Side-chain changes in a nanobody designed against MoeA

The target is the molybdopterin molybdotransferase MoeA from Nocardioides.

Target sequence: MTDPACSVDEHRARVLEGVRALDAEVVPLADALGRRLAADVVADLSVPPFDHAAMDGFAVRAADVAAVPVSLPVTGAVAAGDEVTPLAPGTAIRIMTGAPVPPEADLVVPFEWTSGTDPVEVRERADAGRHIRFEGEDVRAGDVALAAGVRLGPAQLGLLTSVGASTVPVRSRPRLAVLSTGAELVKGHVPDSNSPTLVAAGRDAGADSAAFGPAPDDLAGFRTLLAAAAEAV

Starting nanobody, numbered sequentially like the target: QVQLQESGGGLVQSGGSLRLSCAASRNDFRFNYMGWYRQAPGNQRELVASIRGRGYASYVDSVKGRFTISRDIAENTVYLQMNSLNPEDTAVYYCKGRYGASDDFEDYWGKGTQVTVSS

In silico complex, binder last:
């Protein structure tokens, strides 16, 4: 029976007094949803893995579009998954979202800022670096992608996949044994509604829960049940 | 807050060389794009050279072959080696760094360094 004078915070502190962090285990990402990281995860891959267009449009040198309007011949096209197409000075390459930016280019002009034709008339000015997703702008290889203690939801699993993690170190699930006691429970006179409720609550909280009992009134019988519960967990 | 500081400017004879440096005040501000710009009196600031990613460099035609941009990612510093200088290269040279994702970035500018090329 809890002390009625104990505050909620004091009671919580008493409950947590014996709690220890569980050992780590390595699990596949497929099994990691809802788990907590036991250690930092270091990125093996940068996100994004290479410089690519953030928008559909034309890859150009910013110097070639410093004054607008300007018309440039279109000398090629590159889509996601293609090899990089070289860019010659004074020309444009049609580029799709996700496509690799030519090494000579430092600007992607959105399609909407242009005639969309060949030659392409560029109508709006943009400074170098615009509309390019740079390698590692979200996460660099070698950086901590997620810190120890983070709970793994869908966004975290997506990030872990993107940085090259196929397995992750997570805290083991707590093992919960629910024991019921009382002579009336042992004799079957009263249904034990607390054991199903507590088992379900434990599973909702992420534990491996199982019910044991009901325990007999005597100390020897209780010790036997407690030992069996400890072995099962 | 990060600040960019240029150095290495000065007076040089035509045909000479200078090496400009631009250091960030913090090396935990990794720039995805860095560039050198210049502005002569009465003119608009113009791009000179830029560098992105692991070393992809781009140059305006008037400096290609004479200027080389490079960077030291660990020291968060960008350089401009300027060779075969002529009086038309006289300007205040500014460095620029772009920080952040492509849809939520900030541009940081240095205060500039004067380069004067005498005939």
């Amino acid at each position: 029976m809890t002390d009625p004078a104990c505050s909620v915070d004091e009671h919580r502190a008493r409950v947590l007094e014996g709690v220890r962090a569980l050992d780590a285990e390595v699990v596949p990402l497929a099994d990691a949803l809802g788990r907590r990281l036991a250690a930092d995860v270091v990125a093996d891959l940068s996100v994004p893995p290479f410089d690519h267009a953030a928008m559909d449009g034309f890859a150009v040198r910013a110097a070639d579009v410093a004054a607008v309007p300007v018309s440039l011949p279109v000398t090629g096209a590159v889509a996601a998954g293609d090899e990089v197409t070289p860019l010659a000075p004074g020309t444009a390459i049609r580029i799709m979202t996700g496509a690799p930016v030519p090494p000579e280019a430092d600007l992607v002009v959105p399609f909407e800022w242009t005639s969309g034709t060949d030659p392409v008339e560029v109508r709006e000015r943009a400074d170098a670096g615009r509309h390019i997703r740079f390698e590692g702008e979200d996460v660099r290889a070698g950086d901590v992608a997620l810190a120890a203690g983070v709970r793994l939801g869908p966004a975290q699993l997506g990030l872990l996949t993107s940085v090259g993690a196929s397995t992750v170190p997570v805290r083991s699930r707590p093992r919960l044994a629910v024991l019921s006691t009382g002579a009336e429970l042992v004799k079957g006179h009263v249904p034990d509604s607390n054991s199903p409720t507590l088992v379900a609550a434990g599973r909702d909280a992420g534990a491996d829960s199982a019910a044991f009992g009901p325990a007999p009134d005597d100390l020897a019988g209780f010790r036997t049940l407690l030992a069996a519960a400890a072995e099962a967990v | 807050q990060v600040q960019l500081q240029e150095s290495g400017g000065g007076l040089v004879q035509s045909g000479g060389s200078l090496r400009l440096s631009c250091a960030a005040s913090r090396n935990d501000f990794r720039f995805n794009y860095m560039g050198w710009y210049r502005q002569a009196p009465g003119n608009q600031r113009e791009l000179v050279a830029s560098i992105r990613g692991r070393g992809y460099a781009s140059y305006v035609d008037s400096v290609k072959g004479r200027f080389t941009i490079s960077r030291d990612i660990a020291e968060n510093t960008v350089y401009l080696q300027m060779n075969s200088l002529n009086p038309e290269d006289t300007a205040v040279y500014y460095c620029k760094g772009r920080y952040g994702a492509s849809d939520d970035f900030e541009d940081y500018w240095g205060k500039g360094t004067q380069v004067t090329v005498s005939s």

All structures and binding effects described here are computed predictions, and none has been measured.

The first round applies R30G+S50N+R98S, and predicted binding is weaker. Binder N50 preserves the hydrogen bond to target D106, but G30 no longer rests against target R140, and S98 gives up a hydrogen bond to the backbone of target G129. Shortening the arginines may cost useful contact, although the changes cannot be judged separately. The starting sequence remains the working design.

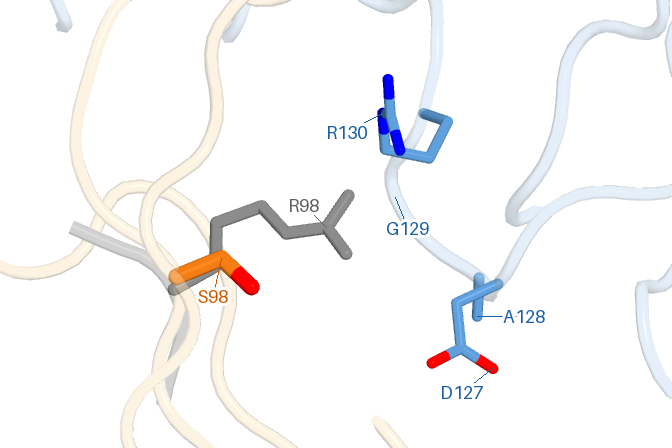
R98S beside target G129 and R130, with the old side chain gray, the new one orange and target residues blue. Throughout, dashed lines are the polar contacts of just the one model drawn; the text counts only contacts that most of the models share.

Round two tests R98L alone, with a positive predicted effect. The arginine in CDR3 bonds to the backbone of target G129 but brings its positive charge close to target R130. Leucine packs against that glycine instead, and binder D107 gains a salt bridge to target R130. Relieving repulsion while preserving contact probably explains the gain, and R98L enters the working design.

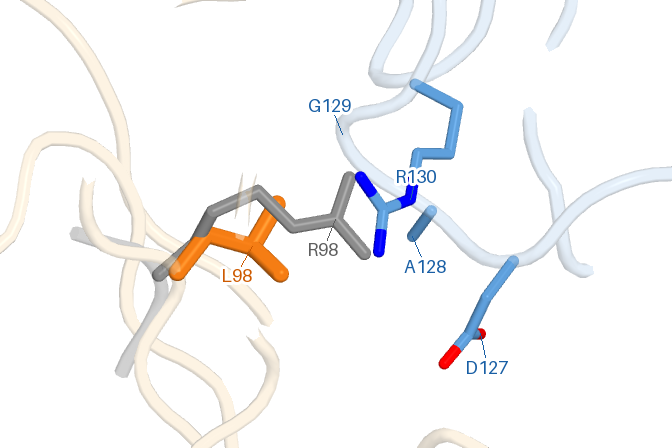
R98L beside target G129 and R130.

With S50Y in round three, predicted binding is much weaker. The small CDR2 serine hydrogen-bonds to target D106, whereas the tyrosine variant cannot be placed reliably on the target. The ring may be too large for this site, and serine stays.

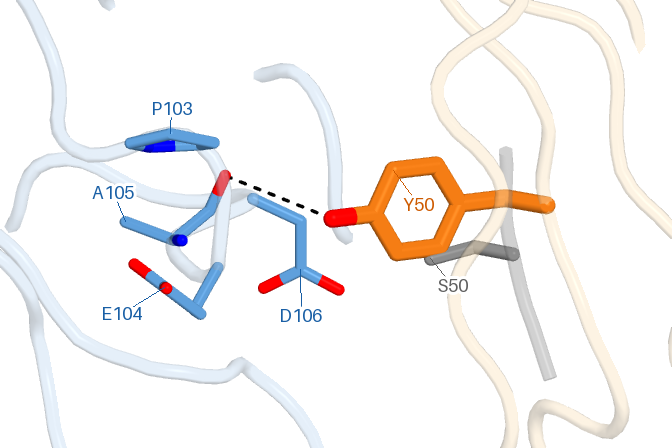
S50Y near target P103 through D106.

Round four combines Y33F+S50K+R54I, and the predicted effect is strongly negative. In the working design, Y33 lies against target A128, G129 and F134, S50 bonds to target D106, and R54 forms a salt bridge with target E135. The variant yields no dependable complex and is dropped. Crowding at binder position 50 would fit the previous round, but the other changes may contribute.

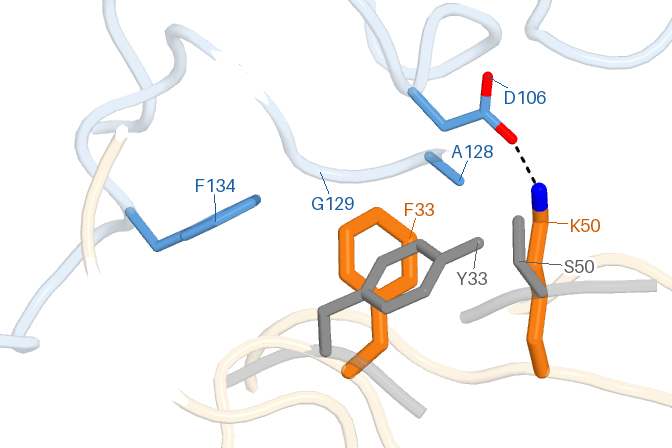
Y33F+S50K among target D106, A128, G129 and F134.

R30N+N32L+A101L, in round five, makes predicted binding weaker. Binder N30 replaces a like-charge pairing with a hydrogen bond to target R140, L32 keeps the packing against target F134 and E137, and L101 loses a marginal contact with target E137. These contacts do not readily explain the decline, and none of the changes is kept.

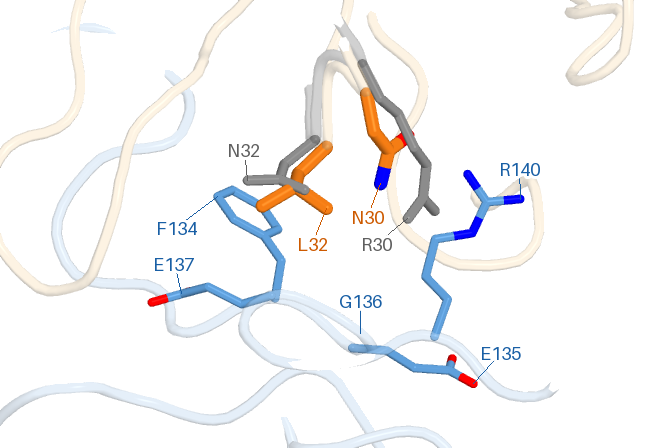
R30N+N32L near target F134, E137 and R140.

Round six tries R30Y, and predicted binding is essentially unchanged. Tyrosine lies against target R140 as arginine does, without the like charge, while binder S58 loses a hydrogen bond to the backbone of target E104. Removing this apparent repulsion brings no net benefit, so the working design retains R30.

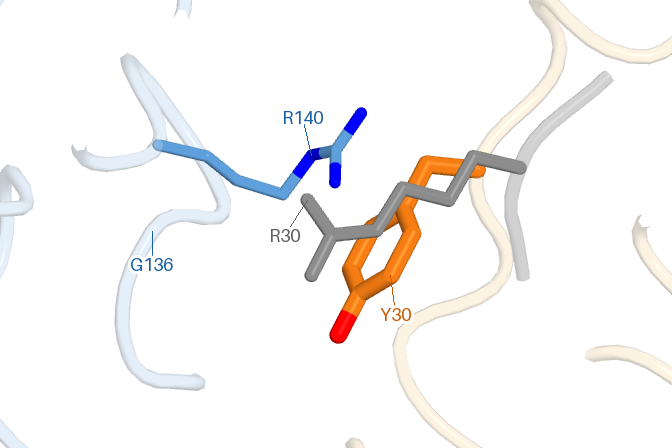
R30Y beside target G136 and R140.

For R54K in round seven, the predicted effect is about neutral. Arginine packs and forms a salt bridge with target E135, which the shorter lysine only grazes. That bridge therefore seems to contribute little. The change is not adopted.

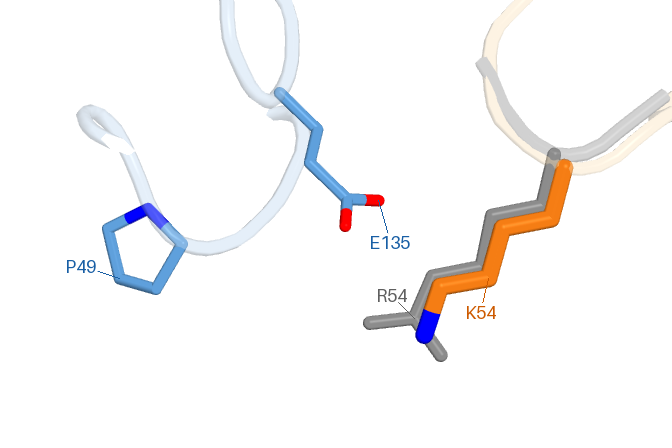
R54K with target P49 and E135.

Round eight introduces G53F+L98S+D107I, and predicted binding is far weaker. The changes put a ring where glycine skims target D51, remove the leucine lying against target G129, and take away the salt-bridge partner of target R130. Any of these could be costly, but no trustworthy binding arrangement emerges to distinguish them. The working design stands.

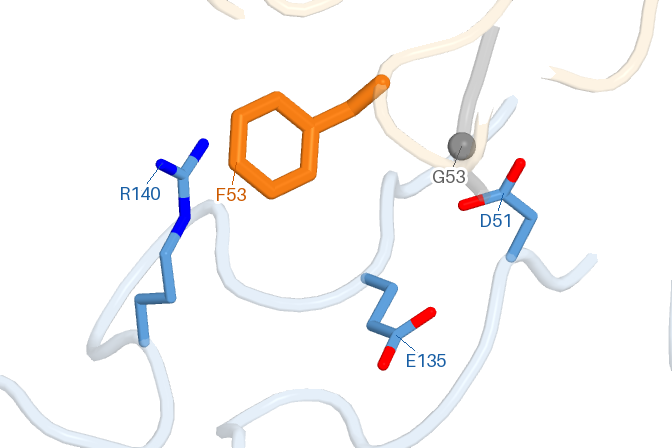
G53F, with the variant laid onto the earlier design's pose, near target D51, E135 and R140.

In round nine, R54K+G100S+A101Y+D103G gives stronger predicted binding. Binder S100 gains a hydrogen bond to target E137, and binder Y101 packs against target D138. Binder position 103 trades a salt bridge with target R133 for a backbone hydrogen bond to target E137, while the backbone of binder S102 bonds to target D138. Since R54K alone is neutral, the gain probably comes from the CDR3 changes as a group, which offer this acidic stretch more hydrogen-bond donors and less negative charge. All four changes are carried forward.

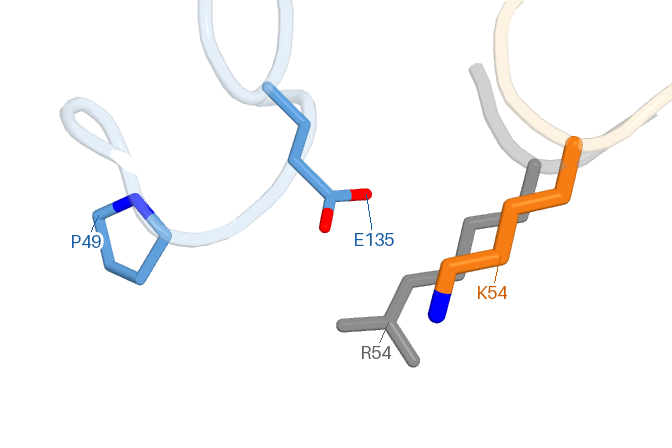
R54K near target P49 and E135.

Round ten makes the single change N32Y, with a large negative predicted effect. Both asparagine and tyrosine at this CDR1 position pack against target F134, so the contacts leave the loss unexplained. The working design keeps N32.

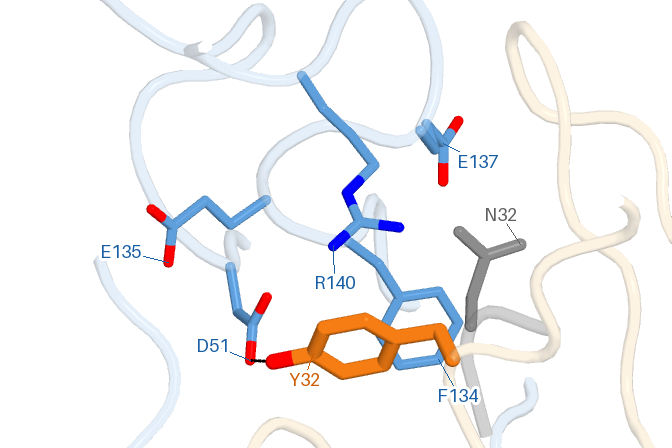
N32Y among target D51, F134, E135, E137 and R140.

N32R+K54G+Y56M follows in round eleven, and predicted binding is much weaker. Binder R32 adds hydrogen bonds to the backbone of target E135 and G136, M56 extends its packing from target P103 to E104, and G54 makes no lasting contact. Elsewhere, binder Y33, D61 and Y101 lose their contacts with target F134, R61 and D138, respectively. The local gains may come at the expense of the wider fit, and the set is discarded.

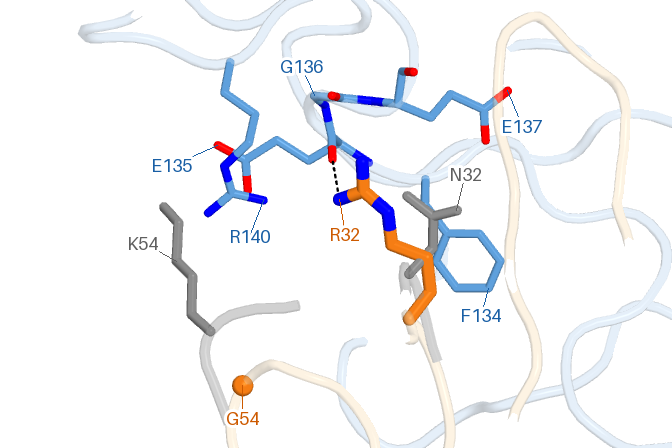
N32R+K54G beside target F134 through E137.

Round twelve tests Y33I, and the predicted effect is positive. Isoleucine keeps the tyrosine's packing against target A128 and F134 and also reaches target D106. Framework residue L47 of the binder now meets target A62 and A63, and binder Y56 meets target E104, although some contacts lapse, including the salt bridge from binder D61 to target R61. The more compact, branched side chain plausibly lets the surfaces settle together better. Y33I joins the working design.

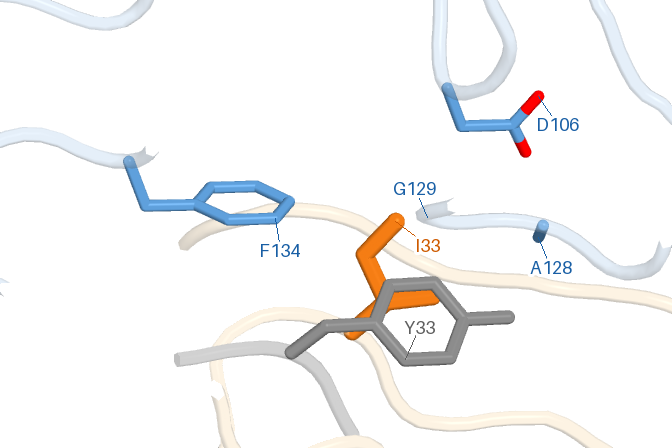
Y33I among target D106, A128, G129 and F134.

With R52N+S100G+S102Y in round thirteen, predicted binding stays about level. Binder N52 loses the arginine's salt bridge to target D51 but still bonds to the backbone of target P103 and A105. Binder G100 largely withdraws from target F134 and E137, while Y102 adds packing against target D138. Gains and losses may cancel, and the changes are left out.

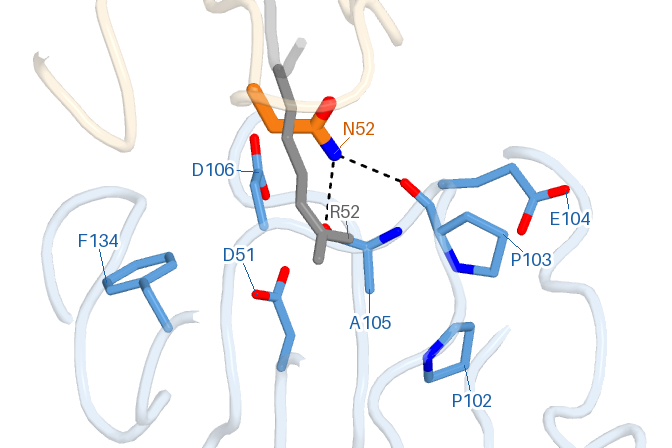
R52N near target D51, P103 and A105.

Round fourteen brings N32Y+G53I+F105Q, and predicted binding is stronger. Where binder F105 simply lies against target R130, glutamine also hydrogen-bonds to it and to the backbone of target G129 and I132, as suits an amide able to both donate and accept. Binder Y32 packs against target F134 and E137 and bonds to the latter's backbone. Binder I53 makes no stable contact, but neighbouring K54 gains salt bridges to target D51 and E135. All three changes are kept, with none individually credited. The contrast with round ten suggests that tyrosine at position 32 depends on its surroundings, perhaps on the smaller residue now at binder position 33.

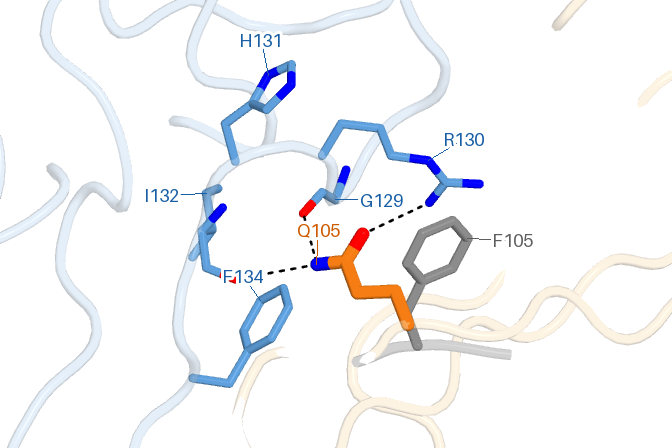
F105Q beside target G129, R130 and I132.

In round fifteen, R30M+K96I+Y101D has little predicted effect. Binder M30 still rests on target R140, I96 loses the lysine's salt bridge to target D127, and D101 gives up packing against target D138. A hydrogen bond from binder Y37 to target D127 may partly compensate. The working design is left as it is.

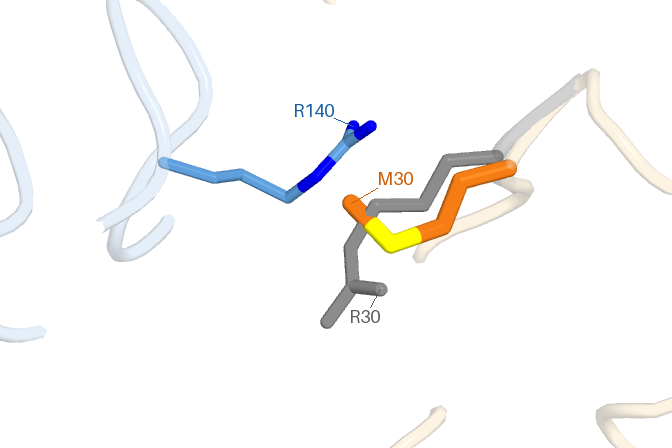
R30M beside target R140.

Round sixteen tries Y59F, and predicted binding is much the same. Tyrosine only brushes target A63, and phenylalanine has similarly faint contact with target R61 and A63. The hydroxyl appears to matter little, and the change is not taken up.

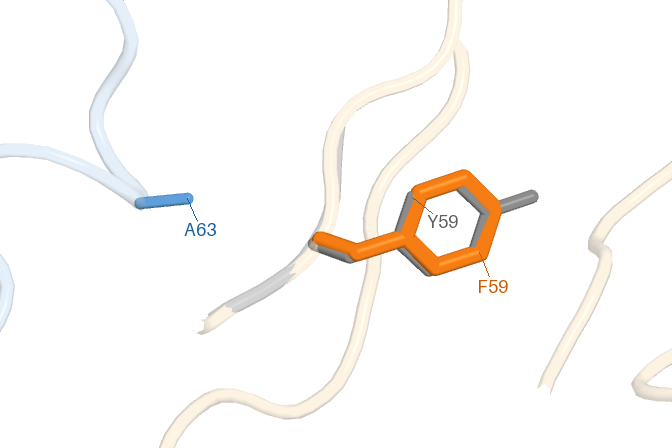
Y59F beside target A63.

The best design overall is the one from round fourteen. It carries N32Y+Y33I+G53I+R54K+R98L+G100S+A101Y+D103G+F105Q, its interface is modelled with confidence, and its predicted binding is much stronger than that of the starting nanobody.

Final sequence: QVQLQESGGGLVQSGGSLRLSCAASRNDFRFYIMGWYRQAPGNQRELVASIRIKGYASYVDSVKGRFTISRDIAENTVYLQMNSLNPEDTAVYYCKGLYSYSGDQEDYWGKGTQVTVSS

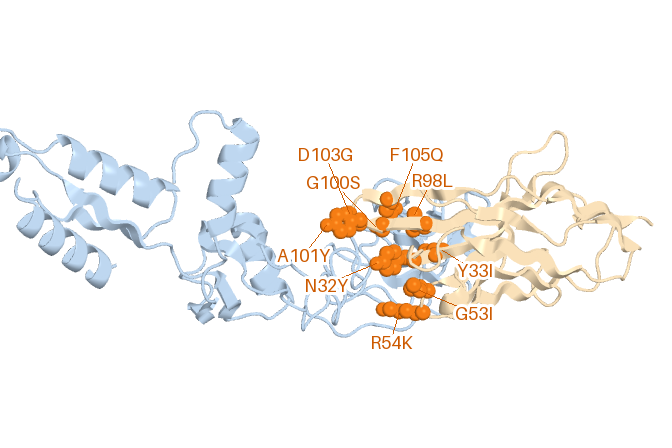
The whole final complex, with the target pale blue, the binder pale orange and side chains that differ from the start as orange spheres.

The predictions favor a binder that combines aliphatic packing with hydrogen bonds to exposed target loops. The clearest preferences are isoleucine at binder position 33, against target D106, A128 and F134, and leucine in place of arginine at 98, near target G129 and R130. Grouped changes support glutamine at 105 for the loop around target R130, and a CDR3 with S100, Y101 and G103 facing target E137 and D138. Binder R52 and K54 complement target D51 and E135, although designs lacking these salt bridges can fare about as well.

The predictions also favor keeping a small serine at binder position 50, opposite target D106, since every variant with a larger residue there fares worse. Bulk at binder position 32 calls for caution, as tyrosine succeeds only in the company of other changes, while the substitutions tried at 30 and 59 offer no predicted gain.